Tuning a nanobody against a PqqD family protein

The target is a PqqD family protein from Motilibacter, possibly a single domain of it. Its sequence is: MRIRSDGLAARSFDAETVVLDLEKSQYLTLNETGSLLYELLRQERTMDELVDAVVAEYNVDRVIAMRDVEAFVGSLREHGLLTGSDVLA

The site pairs a strand, S25 to L30, with a helical face that includes A71, F72, S75, L76, E78 and H79. The binder is a nanobody of 114 residues, and it starts as: QVQLVESGGGLVQAEGSLRLSCLVSGDVSGMNNMGWYRQAPGKQREFVARIYSSGIKIYADSVRGRFTISKDNSKKTLYLQMGSLQPEDTAVYYCRLKTSGDYWGQGTQVTVSS

Modelled complex:
């Protein structure tokens, strides 16, 4: 899975990320964890890679990290920001 | 069972501020997708802002830098802080909760005078 690159412009400020969605005329803000995951998803990533990164960065239990990553990815999918393969979609 | 009640609307002068609140009551499992929409007279209802439980916040470009969405899960309340208000922001503002169901409040009037 990967975030689509077309029509998006991102800039980071103080561990948060602002994303302009020119196709939808929308403006997104991402918190610290979302900023980490957004940067990783600029390239094709698996769920395991995303969860591993959250566990490594924040030293949290993997079950909790998995829930948080699944919620983030689910939000991106619902908002139409994901591209690439998603066998569970 | 699930009810959304908006408050905080009113009349304000241009460049003014208002804070809208939306109280969620009833037996709610999962508040993953909450947002604000608005409908001006004679126009289609339009998206204003959304907050996901993941922490992602989305705004229409027309409110960029002027509105802030937030929520307080312990109070079951969604907020919309509106600043630098303009006459074109005049509308009925609706709260929405999207879970397994799709719930809307009855709306609160915001009127911005020039």

Both chains are numbered sequentially, with no antibody scheme. Binder residues 57 to 61 run along the target's strand, while Y52, S54 and I56 of the CDR2 loop meet the helical face. Every structure and binding outcome here is computed, and none is measured. Each variant is compared with the template, the best design so far.

Is R50K+I56M predicted to harm binding? Binder R50 only grazes target H79, and I56 rests against target L30, F72 and L76. No, the pair is advantageous and becomes the template. K50 finds no lasting partner, while M56 lies against target L30, S75 and H79. Flexible methionine may fit this surface better than branched isoleucine, though either substitution could be responsible.

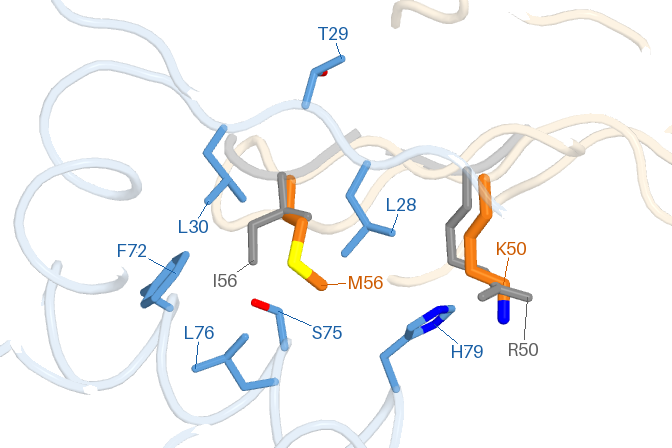
R50K+I56M near target L30, S75 and H79, with old side chains gray, new ones orange and target residues blue. Throughout, dashed lines are the polar contacts of just the one model drawn; the text follows the consensus of the predictions, so the two can differ.

What does Y52R+S54V do to predicted affinity? Binder Y52 covers target S75, E78 and H79, hydrogen bonding to the last, and S54 touches target A71 and F72 and bonds to S75. The pair lowers it. R52 gains a salt bridge to target E78 and a bond to S75, and V54 meets target T33, D68 and F72. These gains apparently fail to repay the lost contacts with H79 and the lost bond from binder N33 to target E78.

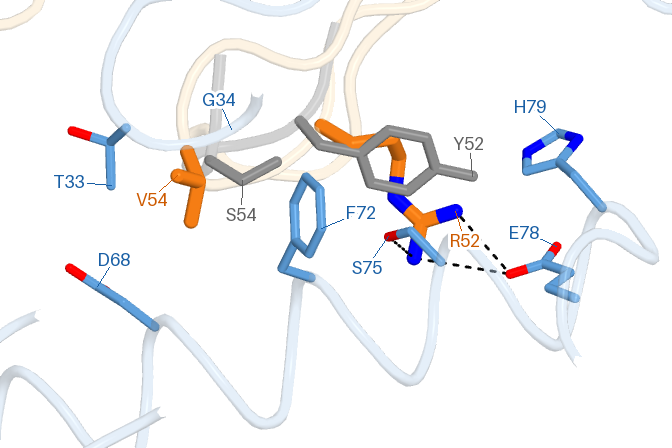
Y52R+S54V near target F72, S75 and E78.

Does S54D+K57Q make the binder hold better in the model? S54 has its bond to target S75, and binder K57 pairs backbone to backbone with target T29. No, predicted binding is far worse, and no reliable pose emerges. An aspartate beside the nonpolar A71 and F72 of the target could be costly, but that is conjecture.

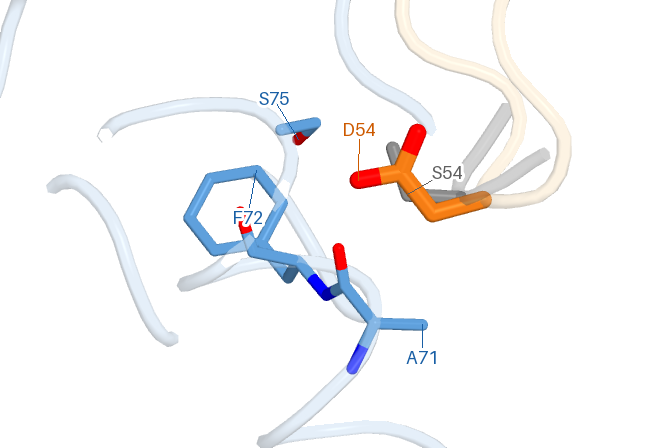
S54D laid onto the template's pose, near target A71, F72 and S75.

Is M56V+K57A expected to be deleterious? M56 touches target L30, S75 and H79, next to K57's backbone bond with T29. Yes, severely, and again the model cannot place the binder with confidence. Valine may be too short to fill methionine's place, although the alanine could contribute too.

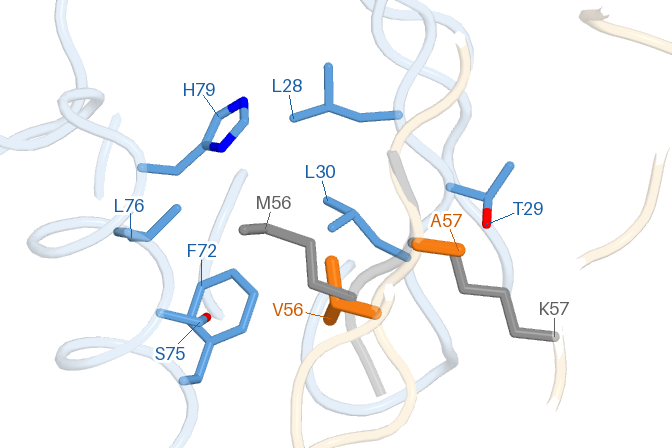
M56V+K57A laid onto the template's pose, near target T29, L30 and S75.

How does M56L+Y59R affect modelled affinity? Besides methionine's contacts, this involves binder Y59, which lies against target Y27 and bonds to its backbone. Affinity is predicted to fall. L56 reaches target L28 and S75 but not L30 or H79, and R59 keeps only the backbone bond. Thinner nonpolar contact at either position could explain the loss.

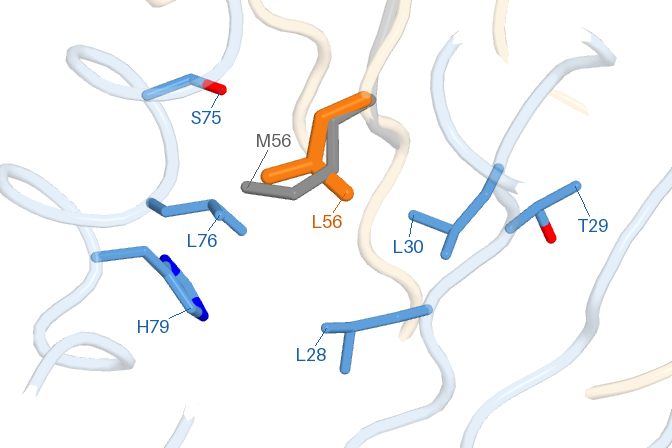
M56L near target L28, L30 and S75.

Does S54G alone improve predicted binding? The serine touches target A71 and F72 and bonds to S75. No, it binds worse in the model. Glycine merely brushes those residues and target N31, so in this template the missing hydroxyl bond probably goes uncompensated.

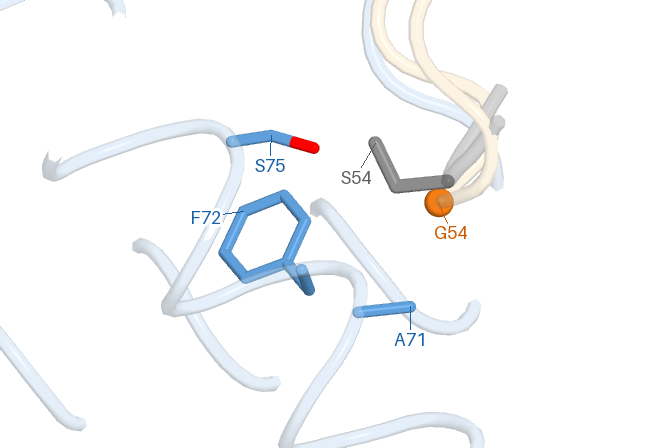
S54G near target A71, F72 and S75.

Is M31Y predicted to hurt? Binder M31, in CDR1, has no persistent contact with the target. No, it is about neutral, and the template stays. The tyrosine just skims target A71, and binder N33 loses some contact with target E78. The ring seems too peripheral to add much.

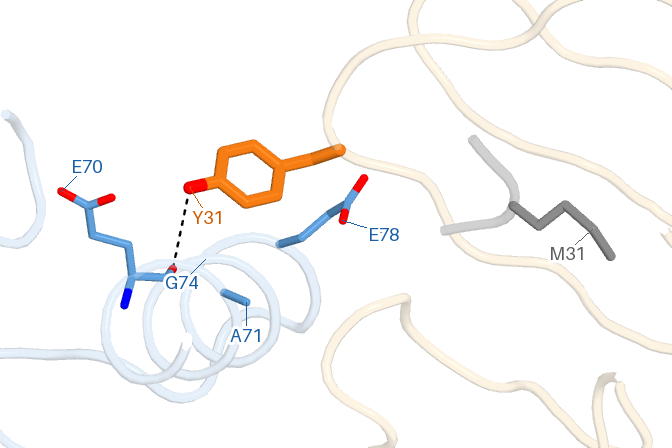
M31Y near target A71 and E78.

What does Y52N+S54G do to computed affinity? Y52 spans target S75, E78 and H79, and S54 sits by A71, F72 and S75. The pair raises it and becomes the template. The pose shifts: N52 bonds to target S75 and the backbone of A71, binder K50 forms a salt bridge with target E78, and binder N32 reaches target R67. Since S54G alone does worse, Y52N makes the difference when glycine is present. The two smaller residues probably let the loop settle differently against the helices.

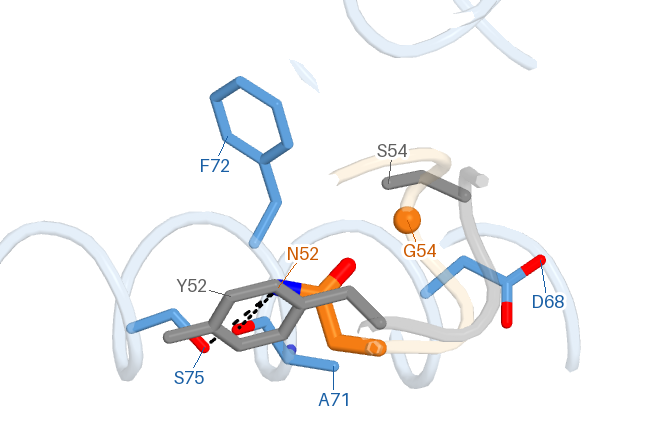
Y52N+S54G near target D68, A71, F72 and S75.

Does K50I+G55F tighten predicted binding? K50 now bonds to target E78 and H79, and binder G55 shares a backbone bond with target N31. No, binding stays about the same, and the pair is not kept. F55 preserves that bond and nestles among target T33, L37, D68 and F72. I50 only rests against H79, while binder K98 takes over the bridge to E78. Gains and losses may cancel.

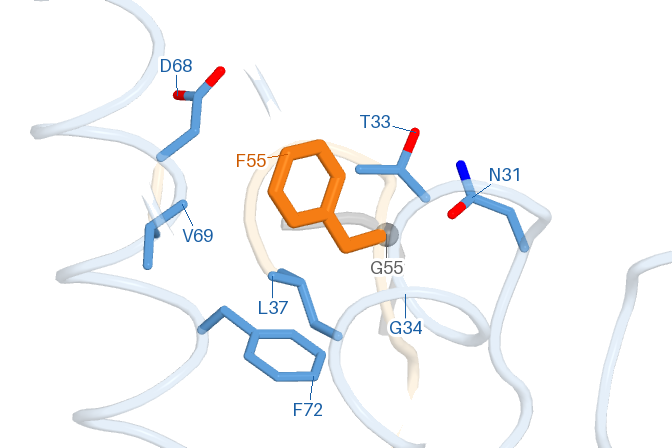
G55F near target T33, L37, D68 and F72.

Is K50N deleterious in the model? The lysine holds the salt bridge to target E78 and a hydrogen bond to H79. No, it is advantageous and joins the template. N50 bonds to target S75 instead. Binder N32 gains a bond to target R67, and G54 one to the backbone of target G34, though N52 loses its bond to A71. A short, neutral amide seems to seat the loop better than a long, charged chain.

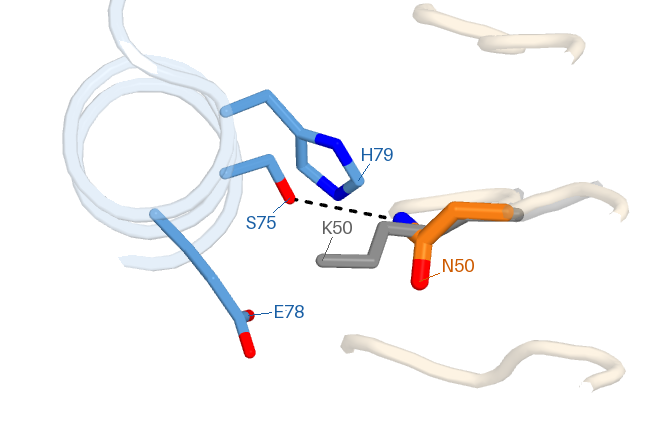
K50N near target S75, E78 and H79.

What does N50R, restoring the original residue, do to expected affinity? The asparagine's contact is its bond to target S75. The substitution lowers it. Arginine recovers the links to target E78 and H79, but binder N32 loses its bond to R67 and M56 its contact with S75. A salt bridge from this position apparently costs more in overall fit than it returns.

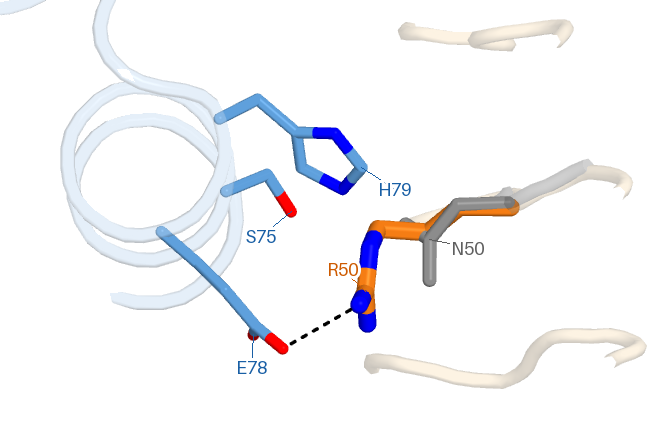
N50R near target S75, E78 and H79.

Does N52S+Y59I improve modelled binding? N52 touches target A71 and bonds to S75, while Y59 lies along target Y27. No, predicted binding is worse. I59 keeps both kinds of contact with Y27, but S52 no longer bonds to S75, and the bonds to target R67 and G34 disappear. That casts suspicion on the serine without isolating it.

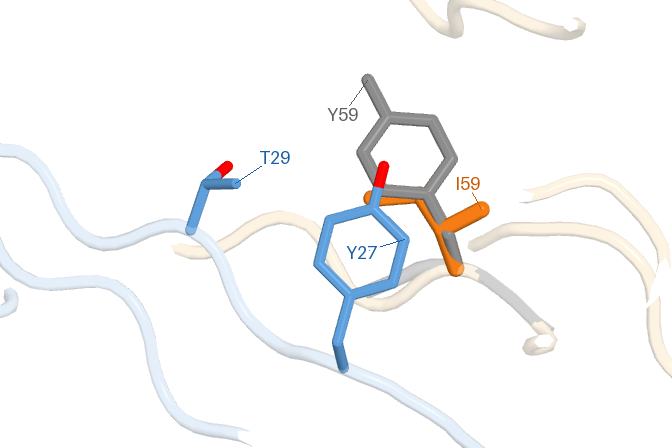
Y59I near target Y27 and T29.

Is K57W+I58Q predicted to be harmful? K57 pairs with the backbone of target T29, and binder I58 sits among target Q26, L28 and H79. Yes, greatly. W57 keeps the backbone bond and touches target N31. Q58 bonds to H79 but leaves Q26, and the bond to target R67 is lost. Burying a polar amide against L28 may be the problem, or the tryptophan's bulk may be; these contacts do not account well for so large a drop.

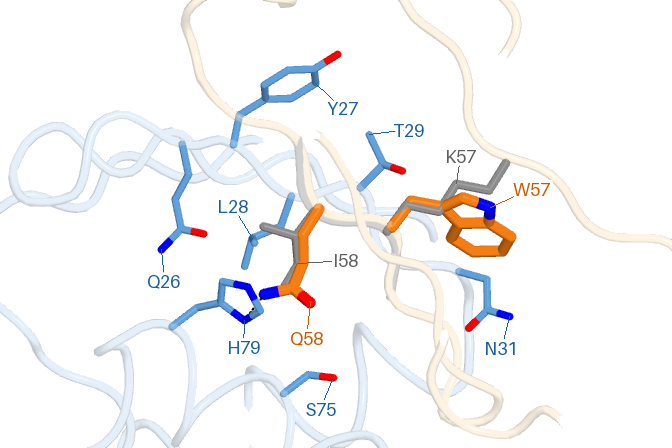
K57W+I58Q near target L28, T29, N31 and H79.

How does N33S+K57V change predicted affinity? Binder N33 lightly brushes target A71 and S75, and K57 contributes its backbone bond to T29. The pair leaves it essentially unchanged and is not adopted. S33 grazes S75 and V57 keeps the bond, although N32's bond to target R67 goes. Lysine itself seems dispensable at 57, and valine is well suited to a strand.

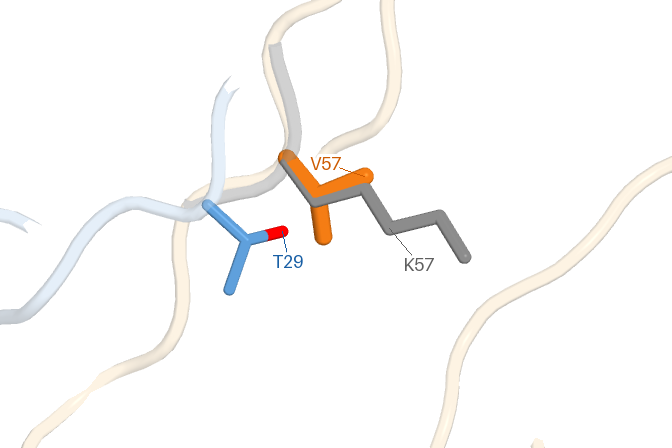
K57V near target T29.

Does Y59L make for better computed binding? The tyrosine offers target Y27 both its ring and a backbone bond. No, binding stays about the same, so the tyrosine remains. Leucine makes both kinds of contact, suggesting that a nonpolar side chain can serve here without being aromatic.

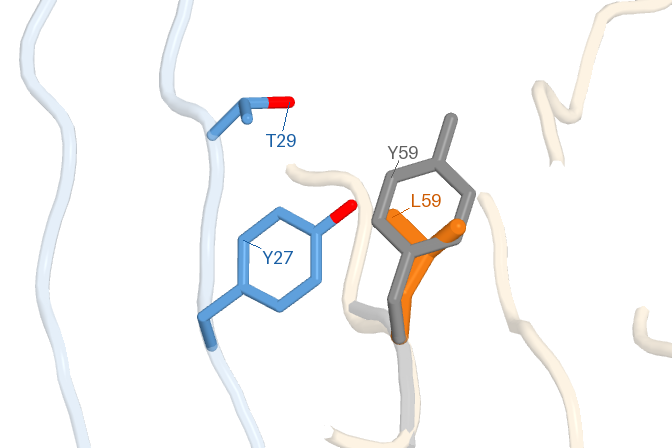
Y59L near target Y27 and T29.

Is N52I expected to weaken binding? The asparagine rests against target A71 and bonds to S75. Yes, it is deleterious. Isoleucine touches target A71, F72 and S75 but cannot make that bond, and binder N32 and S53 lose their links to target R67 and D68. The amide likely helps position the surrounding loops.

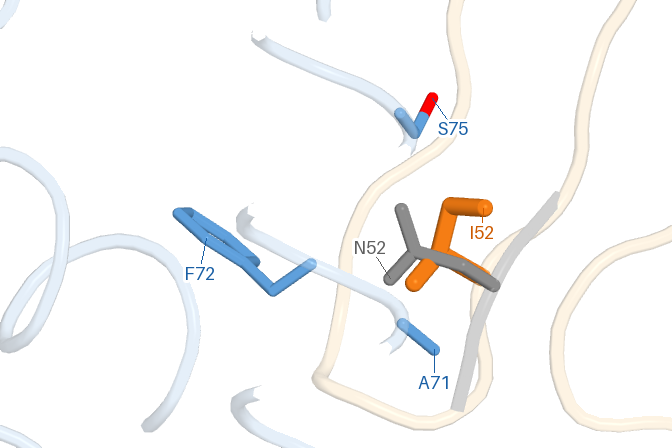
N52I near target A71, F72 and S75.

The best design overall carries R50N+Y52N+S54G+I56M. It has a confidently modelled interface and is predicted to bind far better than the start. Its sequence is: QVQLVESGGGLVQAEGSLRLSCLVSGDVSGMNNMGWYRQAPGKQREFVANINSGGMKIYADSVRGRFTISKDNSKKTLYLQMGSLQPEDTAVYYCRLKTSGDYWGQGTQVTVSS

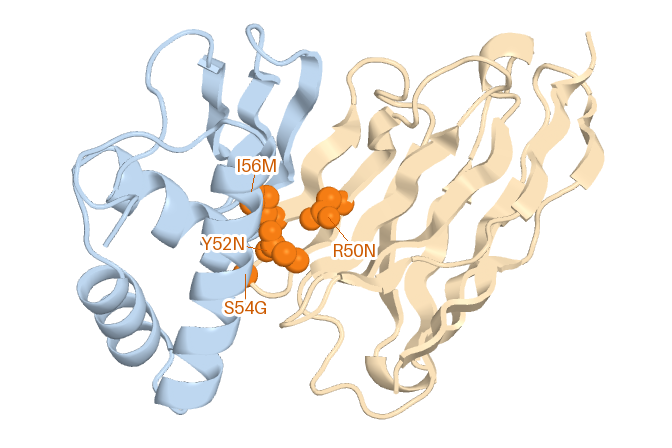
The final complex, with the target pale blue, the binder pale orange and side chains that differ from the start as orange spheres.

The predictions favor a binder that pairs its backbone with the target's strand, through binder positions 55, 57, 59 and 61, and lays nonpolar side chains alongside. Methionine at 56 covers target L28, L30, F72, S75 and L76, isoleucine at 58 meets Q26, L28 and H79, and tyrosine or leucine at 59 rests on Y27. Against the helices they favor asparagines at 50 and 52, both bonding to target S75, with glycine at 54 as a partner to N52. Around that core, binder N32, S53 and R96 engage target R67, D68 and E78.

They disfavor long positive side chains at 50, even with a salt bridge, and isoleucine at 52. Shortening 56, making 58 polar and charging 54 also look risky, though each is seen only alongside another substitution.